Interviewer: The target is a GIY-YIG nuclease family protein, or possibly one domain of it, and the binder is a 92-residue minibinder.

Target sequence: MSKIDGTRRKELVAEYKQQKTTGGVYRIFNQETGKSLIKGDINLEAVENRLRFSQKINTPFTLALQQDWNLYGPDVFEVEVLEETKQGAEESLGAFKDRLKRMAELWKEKYPPQQIY

Starting design: SVKKKLIKIVKKFIKALKKAAKNGDDADEELQKLIDEFEKAMRKIKKTDPKLFELLIQFVDWIESLIENDPDKDEIIVVIMIAKKLLKILKR

In silico complex, binder last:
Amino acid sequence: MSKIDGTRRKELVAEYKQQKTTGGVYRIFNQETGKSLIKGDINLEAVENRLRFSQKINTPFTLALQQDWNLYGPDVFEVEVLEETKQGAEESLGAFKDRLKRMAELWKEKYPPQQIY
Amino acid sequence: SVKKKLIKIVKKFIKALKKAAKNGDDADEELQKLIDEFEKAMRKIKKTDPKLFELLIQFVDWIESLIENDPDKDEIIVVIMIAKKLLKILKR
């Protein structure tokens, strides 16, 4: 009886994760001012978890938010999904990340510059 | 002794992050190895201090999630801030 080697197990776990996660473009916005951080991420559920933990330990989600994090407090920030997308069957992870960055730049163009962190 | 091992790994992790931020180097392989080492070592805490274990999982998930998305310099600085808070918790 042969055992599944470590490389094959790794591939099986990666395939399962890919089926379970959705990437996309999100914003973290200041509810008092509407000012937004807009970025792509390969796993949108992880973004929400990161925001919640950043708030729990009182560390800014990104450095760009530091001033308003201090001024308004961590709970002023919320997360919104702007667009969902999944990695393509023949799309490399690097290509997916690049596509998400381009998508995020297009979304930023819909906001006044003063409303972007 | 487990906490001492975890502290050593976090210190190496912070050093690698500072080097990457300063030089613009891609340190993904080294950082991932340190995360894997941390996860392996922290398994012993699950039975002895399950509340600490859950908190450690949240730190690791935060850091790993961000690193996987090719963080910029400002994001790396926040990872260092998070790692320093983890270090303080482990030293208690």
């Amino acid at each position: 009886m042969s055992k599944i080697d470590g490389t094959r197990r790794k591939e099986l776990v990666a395939e399962y994760k890919q089926q379970k996660t959705t990437g996309g473009v999100y914003r973290i916005f200041n509810q008092e001012t509407g000012k937004s951080l807009i970025k792509g991420d390969i796993n949108l559920e992880a973004v929400e978890n990161r925001l919640r933990f950043s708030q729990k330990i009182n560390t800014p989600f990104t450095l760009a938010l530091q001033q308003d994090w201090n001024l308004y407090g961590p709970d002023v920030f919320e997360v919104e999904v702007l667009e969902e997308t999944k990695q393509g069957a023949e799309e490399s992870l690097g290509a997916f990340k690049d596509r998400l960055k381009r998508m995020a730049e297009l979304w930023k163009e819909k906001y006044p510059p003063q409303q972007i962190y | 002794s487990v906490k001492k091992k975890l502290i050593k790994i976090v210190k190496k992790f912070i050093k690698a992050l500072k080097k990457a931020a300063k030089n613009g180097d891609d340190a993904d392989e080294e950082l991932q190895k340190l995360i894997d080492e941390f996860e392996k070592a922290m398994r012993k805490i699950k039975k002895t201090d399950p509340k600490l274990f859950e908190l450690l999982i949240q730190f690791v998930d935060w850091i790993e999630s961000l690193i996987e998305n090719d963080p910029d310099k400002d994001e790396i600085i926040v990872v260092i801030m998070i790692a320093k808070k983890l270090l303080k918790i482990l030293k208690r």

How does the design sit?

Designer: Every structure and binding effect discussed here is predicted by computation rather than measured. The binder's third helix lies across the target's helical Arg50 and Phe53, and its end reaches the target's Asp41 and Ile42. The fourth helix follows the target from Ile57 to Leu63, mostly a loop. The binder's Asp70 and Glu75 form salt bridges with the target's Lys97 and Lys39, respectively.

Interviewer: The first variant changes aspartate 70 to tryptophan, in the loop between those helices, where the aspartate pairs with the target's Lys97. What happens?

Designer: The variant is a poorer predicted binder. Trp70 finds no lasting partner, and although new contacts appear with the target's Lys10, they apparently cannot replace the charge pair. The starting design remains the incumbent, the best so far.

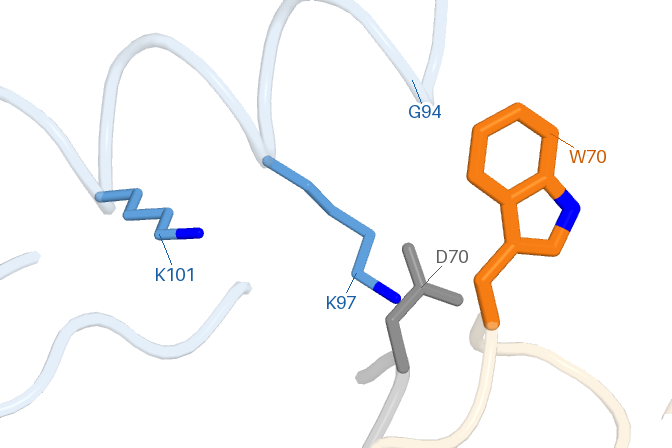
Aspartate 70 to tryptophan near the target's Gly94, Lys97 and Lys101, with the old side chain gray, the new one orange and target residues blue. Here and below, any dashes link polar atoms that lie close in one sampled model; the text goes by what most predictions agree on, which may be fewer bonds.

Interviewer: What about glutamate 75 to methionine, on the fourth helix? The glutamate pairs with the target's Lys39.

Designer: The modelled interaction gets weaker. Met75 rests against the target's Thr62, but a neutral side chain cannot form a salt bridge, which is the likely cost.

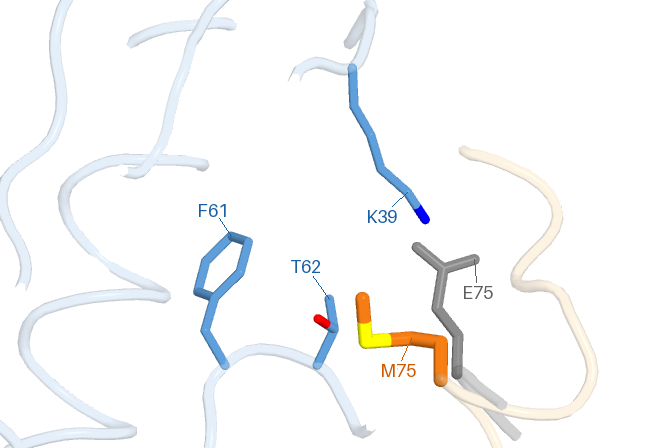
Glutamate 75 to methionine, with the target's Lys39, Phe61 and Thr62.

Interviewer: On the third helix, Gln58 touches the target's Phe53 and hydrogen-bonds to its Lys56. And with glutamine 58 to asparagine?

Designer: Predicted binding is about the same, so the incumbent stays. The binder settles in a different position, with the shorter amide still against Phe53 but bonding to the target's Lys17. The original Lys56 bond seems replaceable.

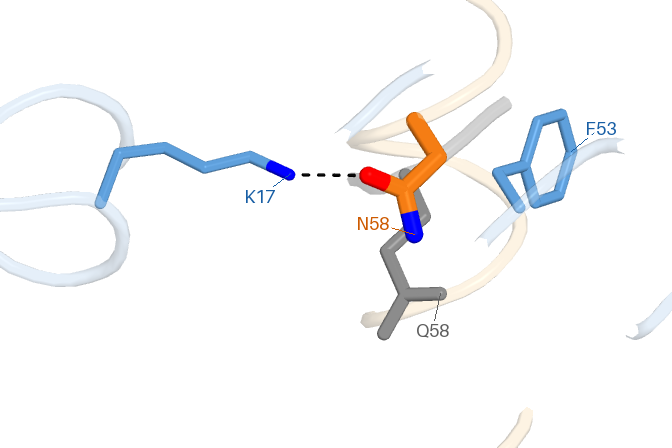
Glutamine 58 to asparagine, with the old binder laid onto the new pose and the target's Lys17 and Phe53 drawn.

Interviewer: How does glutamate 75 to tryptophan fare, at the position facing the target's Lys39?

Designer: It makes a far poorer predicted binder. Trp75 holds on to nothing, and the binder also loses Asp70's salt bridge and Asn69's bond to the backbone of the target's Ile42. The bulky ring may unsettle that end of the interface as well as removing a charge.

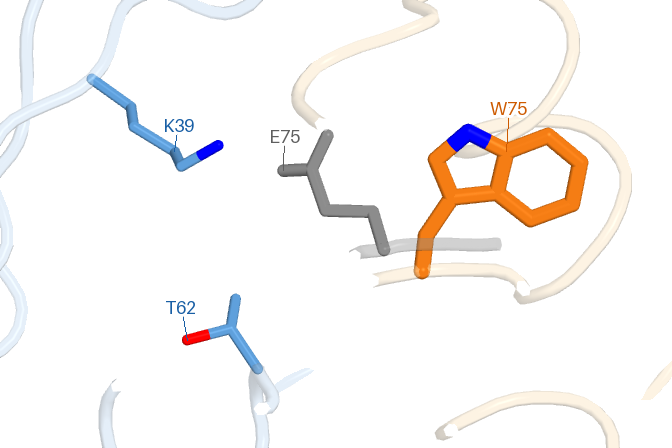
Glutamate 75 to tryptophan, beside the target's Lys39 and Thr62.

Interviewer: Next is tryptophan 62 to isoleucine, on the third helix. The tryptophan lies against the target's Arg50 and Phe53, hydrogen-bonding to the Arg50 backbone and to Ser54.

Designer: That weakens the modelled interaction. Ile62 still touches Arg50 and Phe53, but the binder repositions and its Ser65 lets go of Arg50. A small branched side chain probably covers this surface less well than a flat ring.

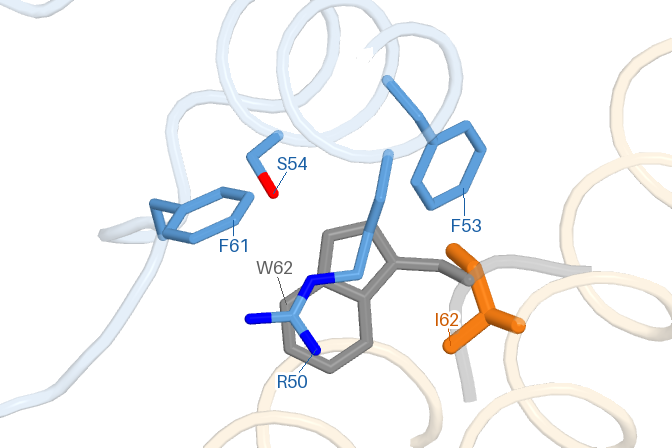
Tryptophan 62 to isoleucine, with the target's Arg50, Phe53, Ser54 and Phe61.

Interviewer: Val78, on the fourth helix, nestles against the target's Thr62 and Leu63. What does valine 78 to glutamate do?

Designer: The modelled interaction becomes much weaker. Glu78 keeps Thr62 but loses Leu63, and some third-helix hydrogen bonds disappear. The likely problem is that a carboxylate gives up water here without gaining a positive partner.

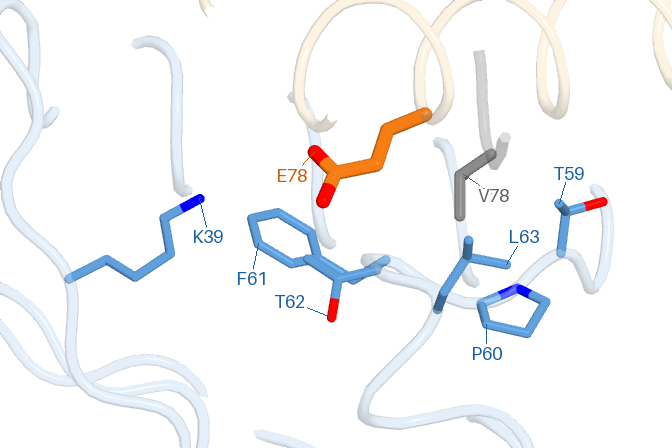
Valine 78 to glutamate, with the target's Lys39 and its stretch from Thr59 to Leu63.

Interviewer: And serine 65 to glutamine? This third-helix serine touches the target's Arg50 and hydrogen-bonds to it.

Designer: Predicted binding hardly changes. Gln65 preserves the bond and reaches the target's Ala46, while the binder's Trp62 loses its hydrogen bonds. There seems to be room for a longer polar side chain, but no net reward.

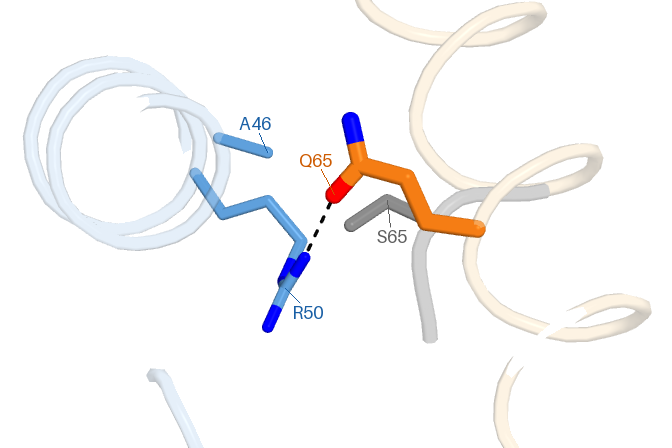
Serine 65 to glutamine, near the target's Ala46 and Arg50.

Interviewer: Take valine 78 to leucine, again where the valine meets the target's Thr62 and Leu63.

Designer: This one is level with the incumbent as a predicted binder. Leu78 keeps Leu63 and gives up Thr62. Alongside the glutamate result, that suggests nonpolar character matters more here than exact shape.

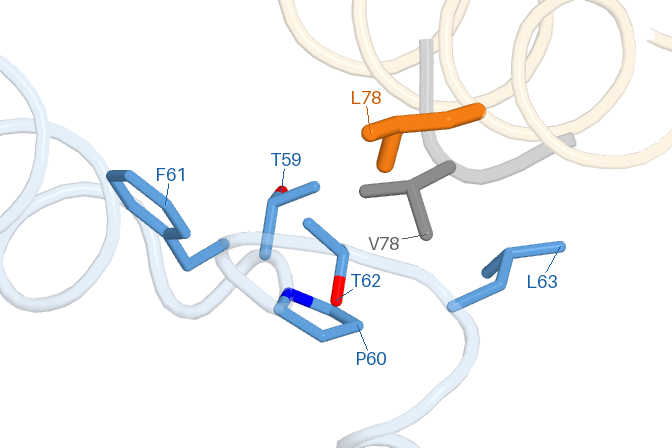
Valine 78 to leucine, with the target's Thr59, Pro60, Phe61, Thr62 and Leu63.

Interviewer: What follows from serine 65 to aspartate, replacing the hydroxyl that bonds to the target's Arg50?

Designer: The modelled interaction stays about as strong. Asp65 forms a salt bridge with Arg50, but the binder's Trp62 again loses its hydrogen bonds, so the changes may cancel. A new charge pair is not automatically a gain.

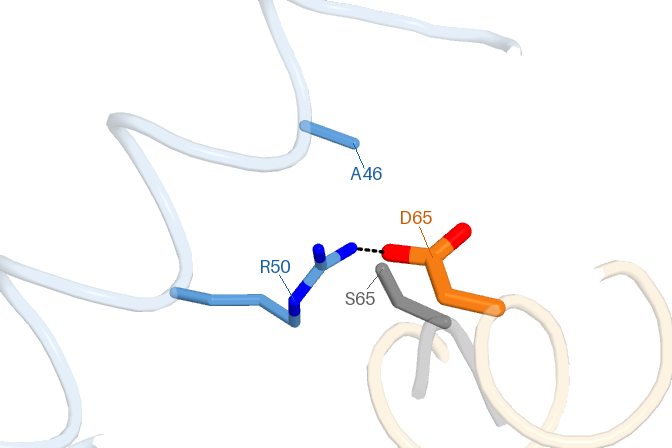
Serine 65 to aspartate, with the target's Ala46 and Arg50.

Interviewer: Now glutamate 75 to leucine, in place of the partner of the target's Lys39.

Designer: A poorer predicted binder results. Leu75 only grazes the target's Phe61. Methionine, tryptophan and leucine differ in shape yet all fall short, which points to the lost negative charge as the shared cause.

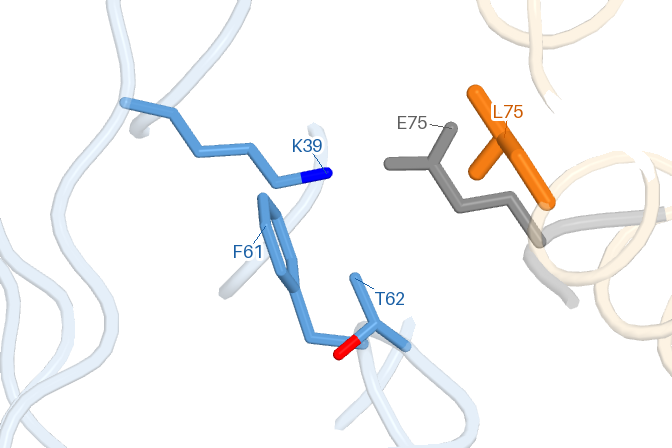
Glutamate 75 to leucine, near the target's Lys39, Phe61 and Thr62.

Interviewer: In the loop, the aspartate leans on the target's Lys97 and pairs with its charge. How about aspartate 70 to glutamine?

Designer: The modelled interaction is weaker. Gln70 just brushes Lys97, and the binder's neighbouring Asn69 loses its bond to the backbone of the target's Ile42. Polarity alone appears insufficient, since glutamine, like tryptophan, lacks the charge. The starting design is still the incumbent.

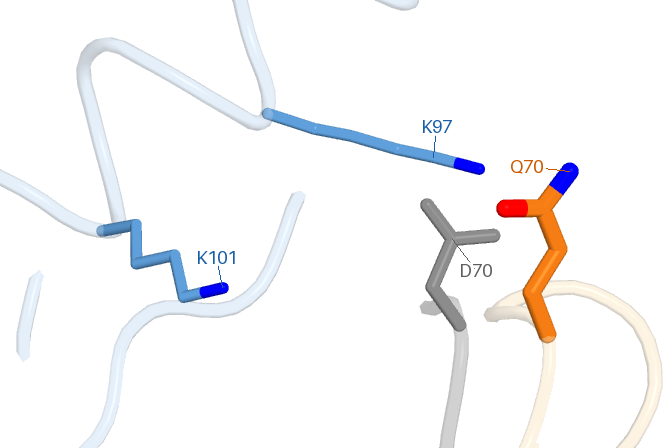
Aspartate 70 to glutamine, with the target's Lys97 and Lys101.

Interviewer: Consider tryptophan 62 to phenylalanine. The tryptophan contacts the target's Arg50 and Phe53, with hydrogen bonds to Ser54 and the Arg50 backbone.

Designer: This is a better predicted binder and becomes the incumbent. Phe62 keeps the Arg50 and Phe53 contacts without those hydrogen bonds, while the binder's Ile82 reaches Phe53 and its Lys85 meets the target's Ile57. Those additions also appear in poorer variants, so they cannot explain the gain alone. Given the isoleucine result, I infer that the site favors an aromatic face and that the smaller ring fits more comfortably.

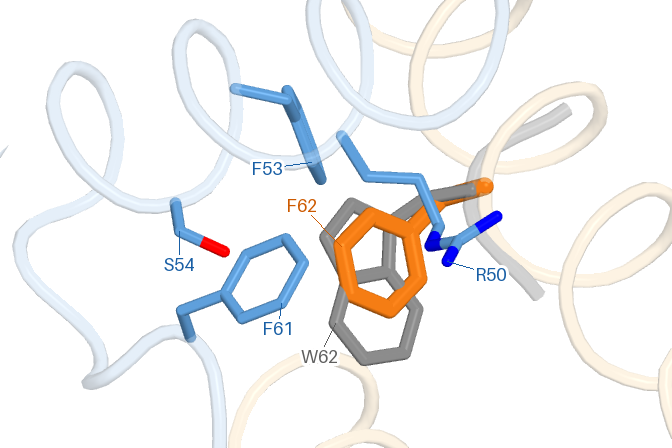
Tryptophan 62 to phenylalanine, among the target's Arg50, Phe53, Ser54 and Phe61.

Interviewer: With Phe62 carried forward, what of leucine 55 to isoleucine? This third-helix leucine touches the target's Phe53.

Designer: There is no real change in predicted binding, and the edit is not kept. Ile55 maintains the contact, and the binder's Phe59 sits more firmly against Phe53. Either nonpolar shape seems to serve.

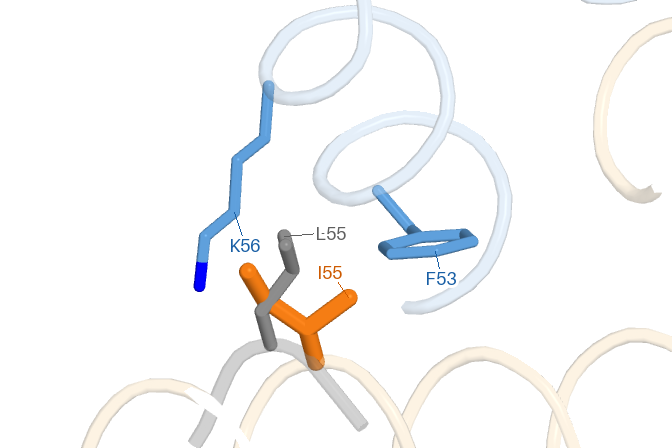
Leucine 55 to isoleucine, with the target's Phe53 and Lys56.

Interviewer: At the end of that helix, Asn69 touches the target's Asp41 and Ile42, bonding to Asp41 and the Ile42 backbone. What does asparagine 69 to glutamine bring?

Designer: The modelled interaction holds about steady, leaving the incumbent in place. Gln69 still touches Asp41 and bonds to the Ile42 backbone, though the Asp41 hydrogen bond is gone. That bond may contribute little.

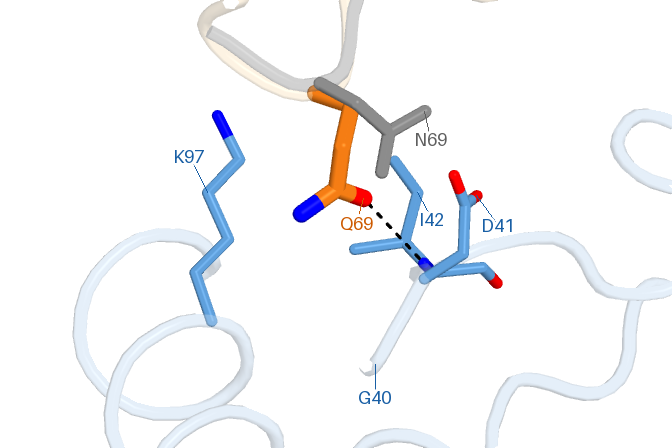
Asparagine 69 to glutamine, with the target's Gly40, Asp41, Ile42 and Lys97.

Interviewer: And threonine 48 to serine, on the second helix, where the threonine has no persistent contact with the target?

Designer: As a predicted binder it is much the same, and it is not adopted. Ser48 also stays clear of the target, so losing a methyl group there probably leaves the interface alone.

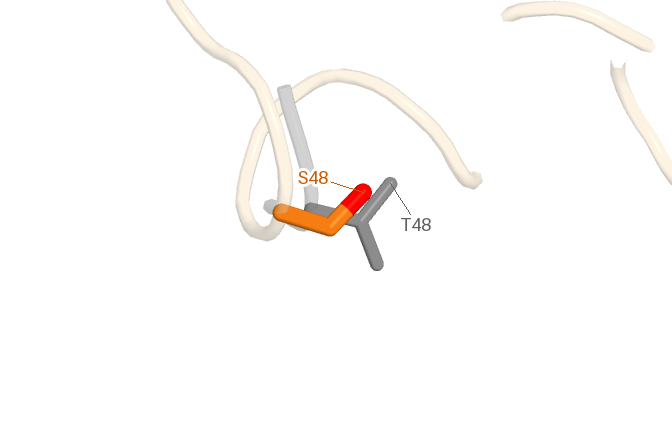
Threonine 48 to serine, with no target residue near enough to draw.

Interviewer: What about phenylalanine 59 to alanine, on the third helix? In the incumbent, that ring only skims the target's Phe53.

Designer: The modelled interaction gets stronger, and this variant takes over as the incumbent. Ala59 sits against Phe53. The binder's Glu68 regains contact with the target's Ile42, and its Asp74 forms a backbone-to-backbone hydrogen bond with the target's Leu63, though Lys85 no longer rests against the target's Ile57. Removing a bulky, little-used ring may let the helices seat better.

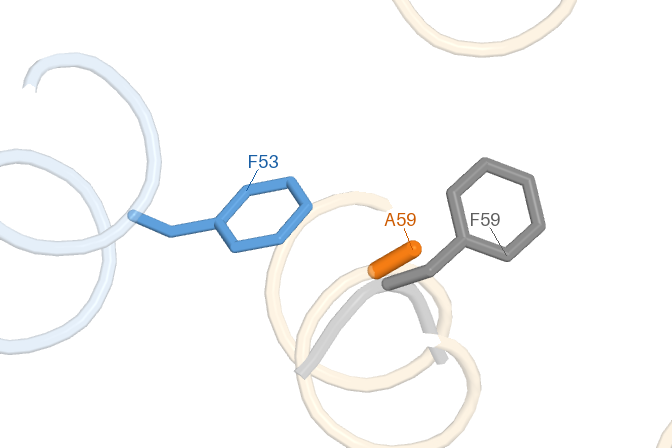
Phenylalanine 59 to alanine, beside the target's Phe53.

Interviewer: Which design comes out best overall?

Designer: The one combining tryptophan 62 to phenylalanine with phenylalanine 59 to alanine. It is a better predicted binder than the start, and its interface is modelled with confidence.

Final design: SVKKKLIKIVKKFIKALKKAAKNGDDADEELQKLIDEFEKAMRKIKKTDPKLFELLIQAVDFIESLIENDPDKDEIIVVIMIAKKLLKILKR

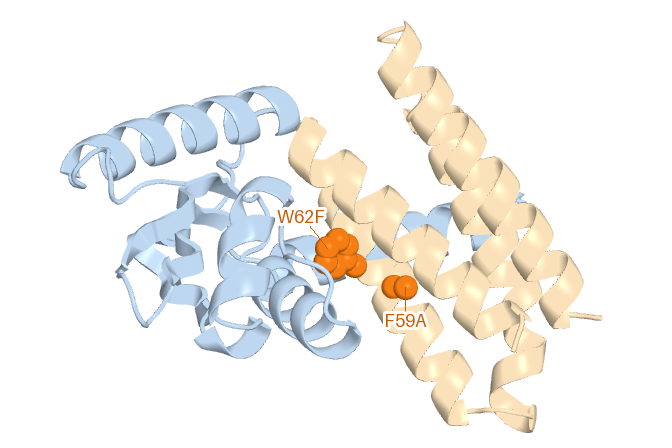
The whole final complex, with the target pale blue, the binder pale orange and the side chains that differ from the start as orange spheres.

Interviewer: So what does this target want from a binder?

Designer: The predictions favor well-fitted nonpolar contact around the target's Arg50 and Phe53. On the binder, that means phenylalanine at 62, leucine or isoleucine at 55, and a small alanine at 59, an edit seen only alongside Phe62. They also favor aspartate at 70 and glutamate at 75, facing the target's Lys97 and Lys39, and valine or leucine at 78, by its Thr62 and Leu63.

Binder positions 58, 65 and 69 tolerate the polar alternatives tried. The binder's Met81, Ile82 and Lys85 line the target from Ile57 to Pro60, but their preferences are untested. What the predictions disfavor is neutralizing the acid at 70 or 75, replacing the ring at 62 with isoleucine and, most strongly, putting tryptophan at 75 or glutamate at 78.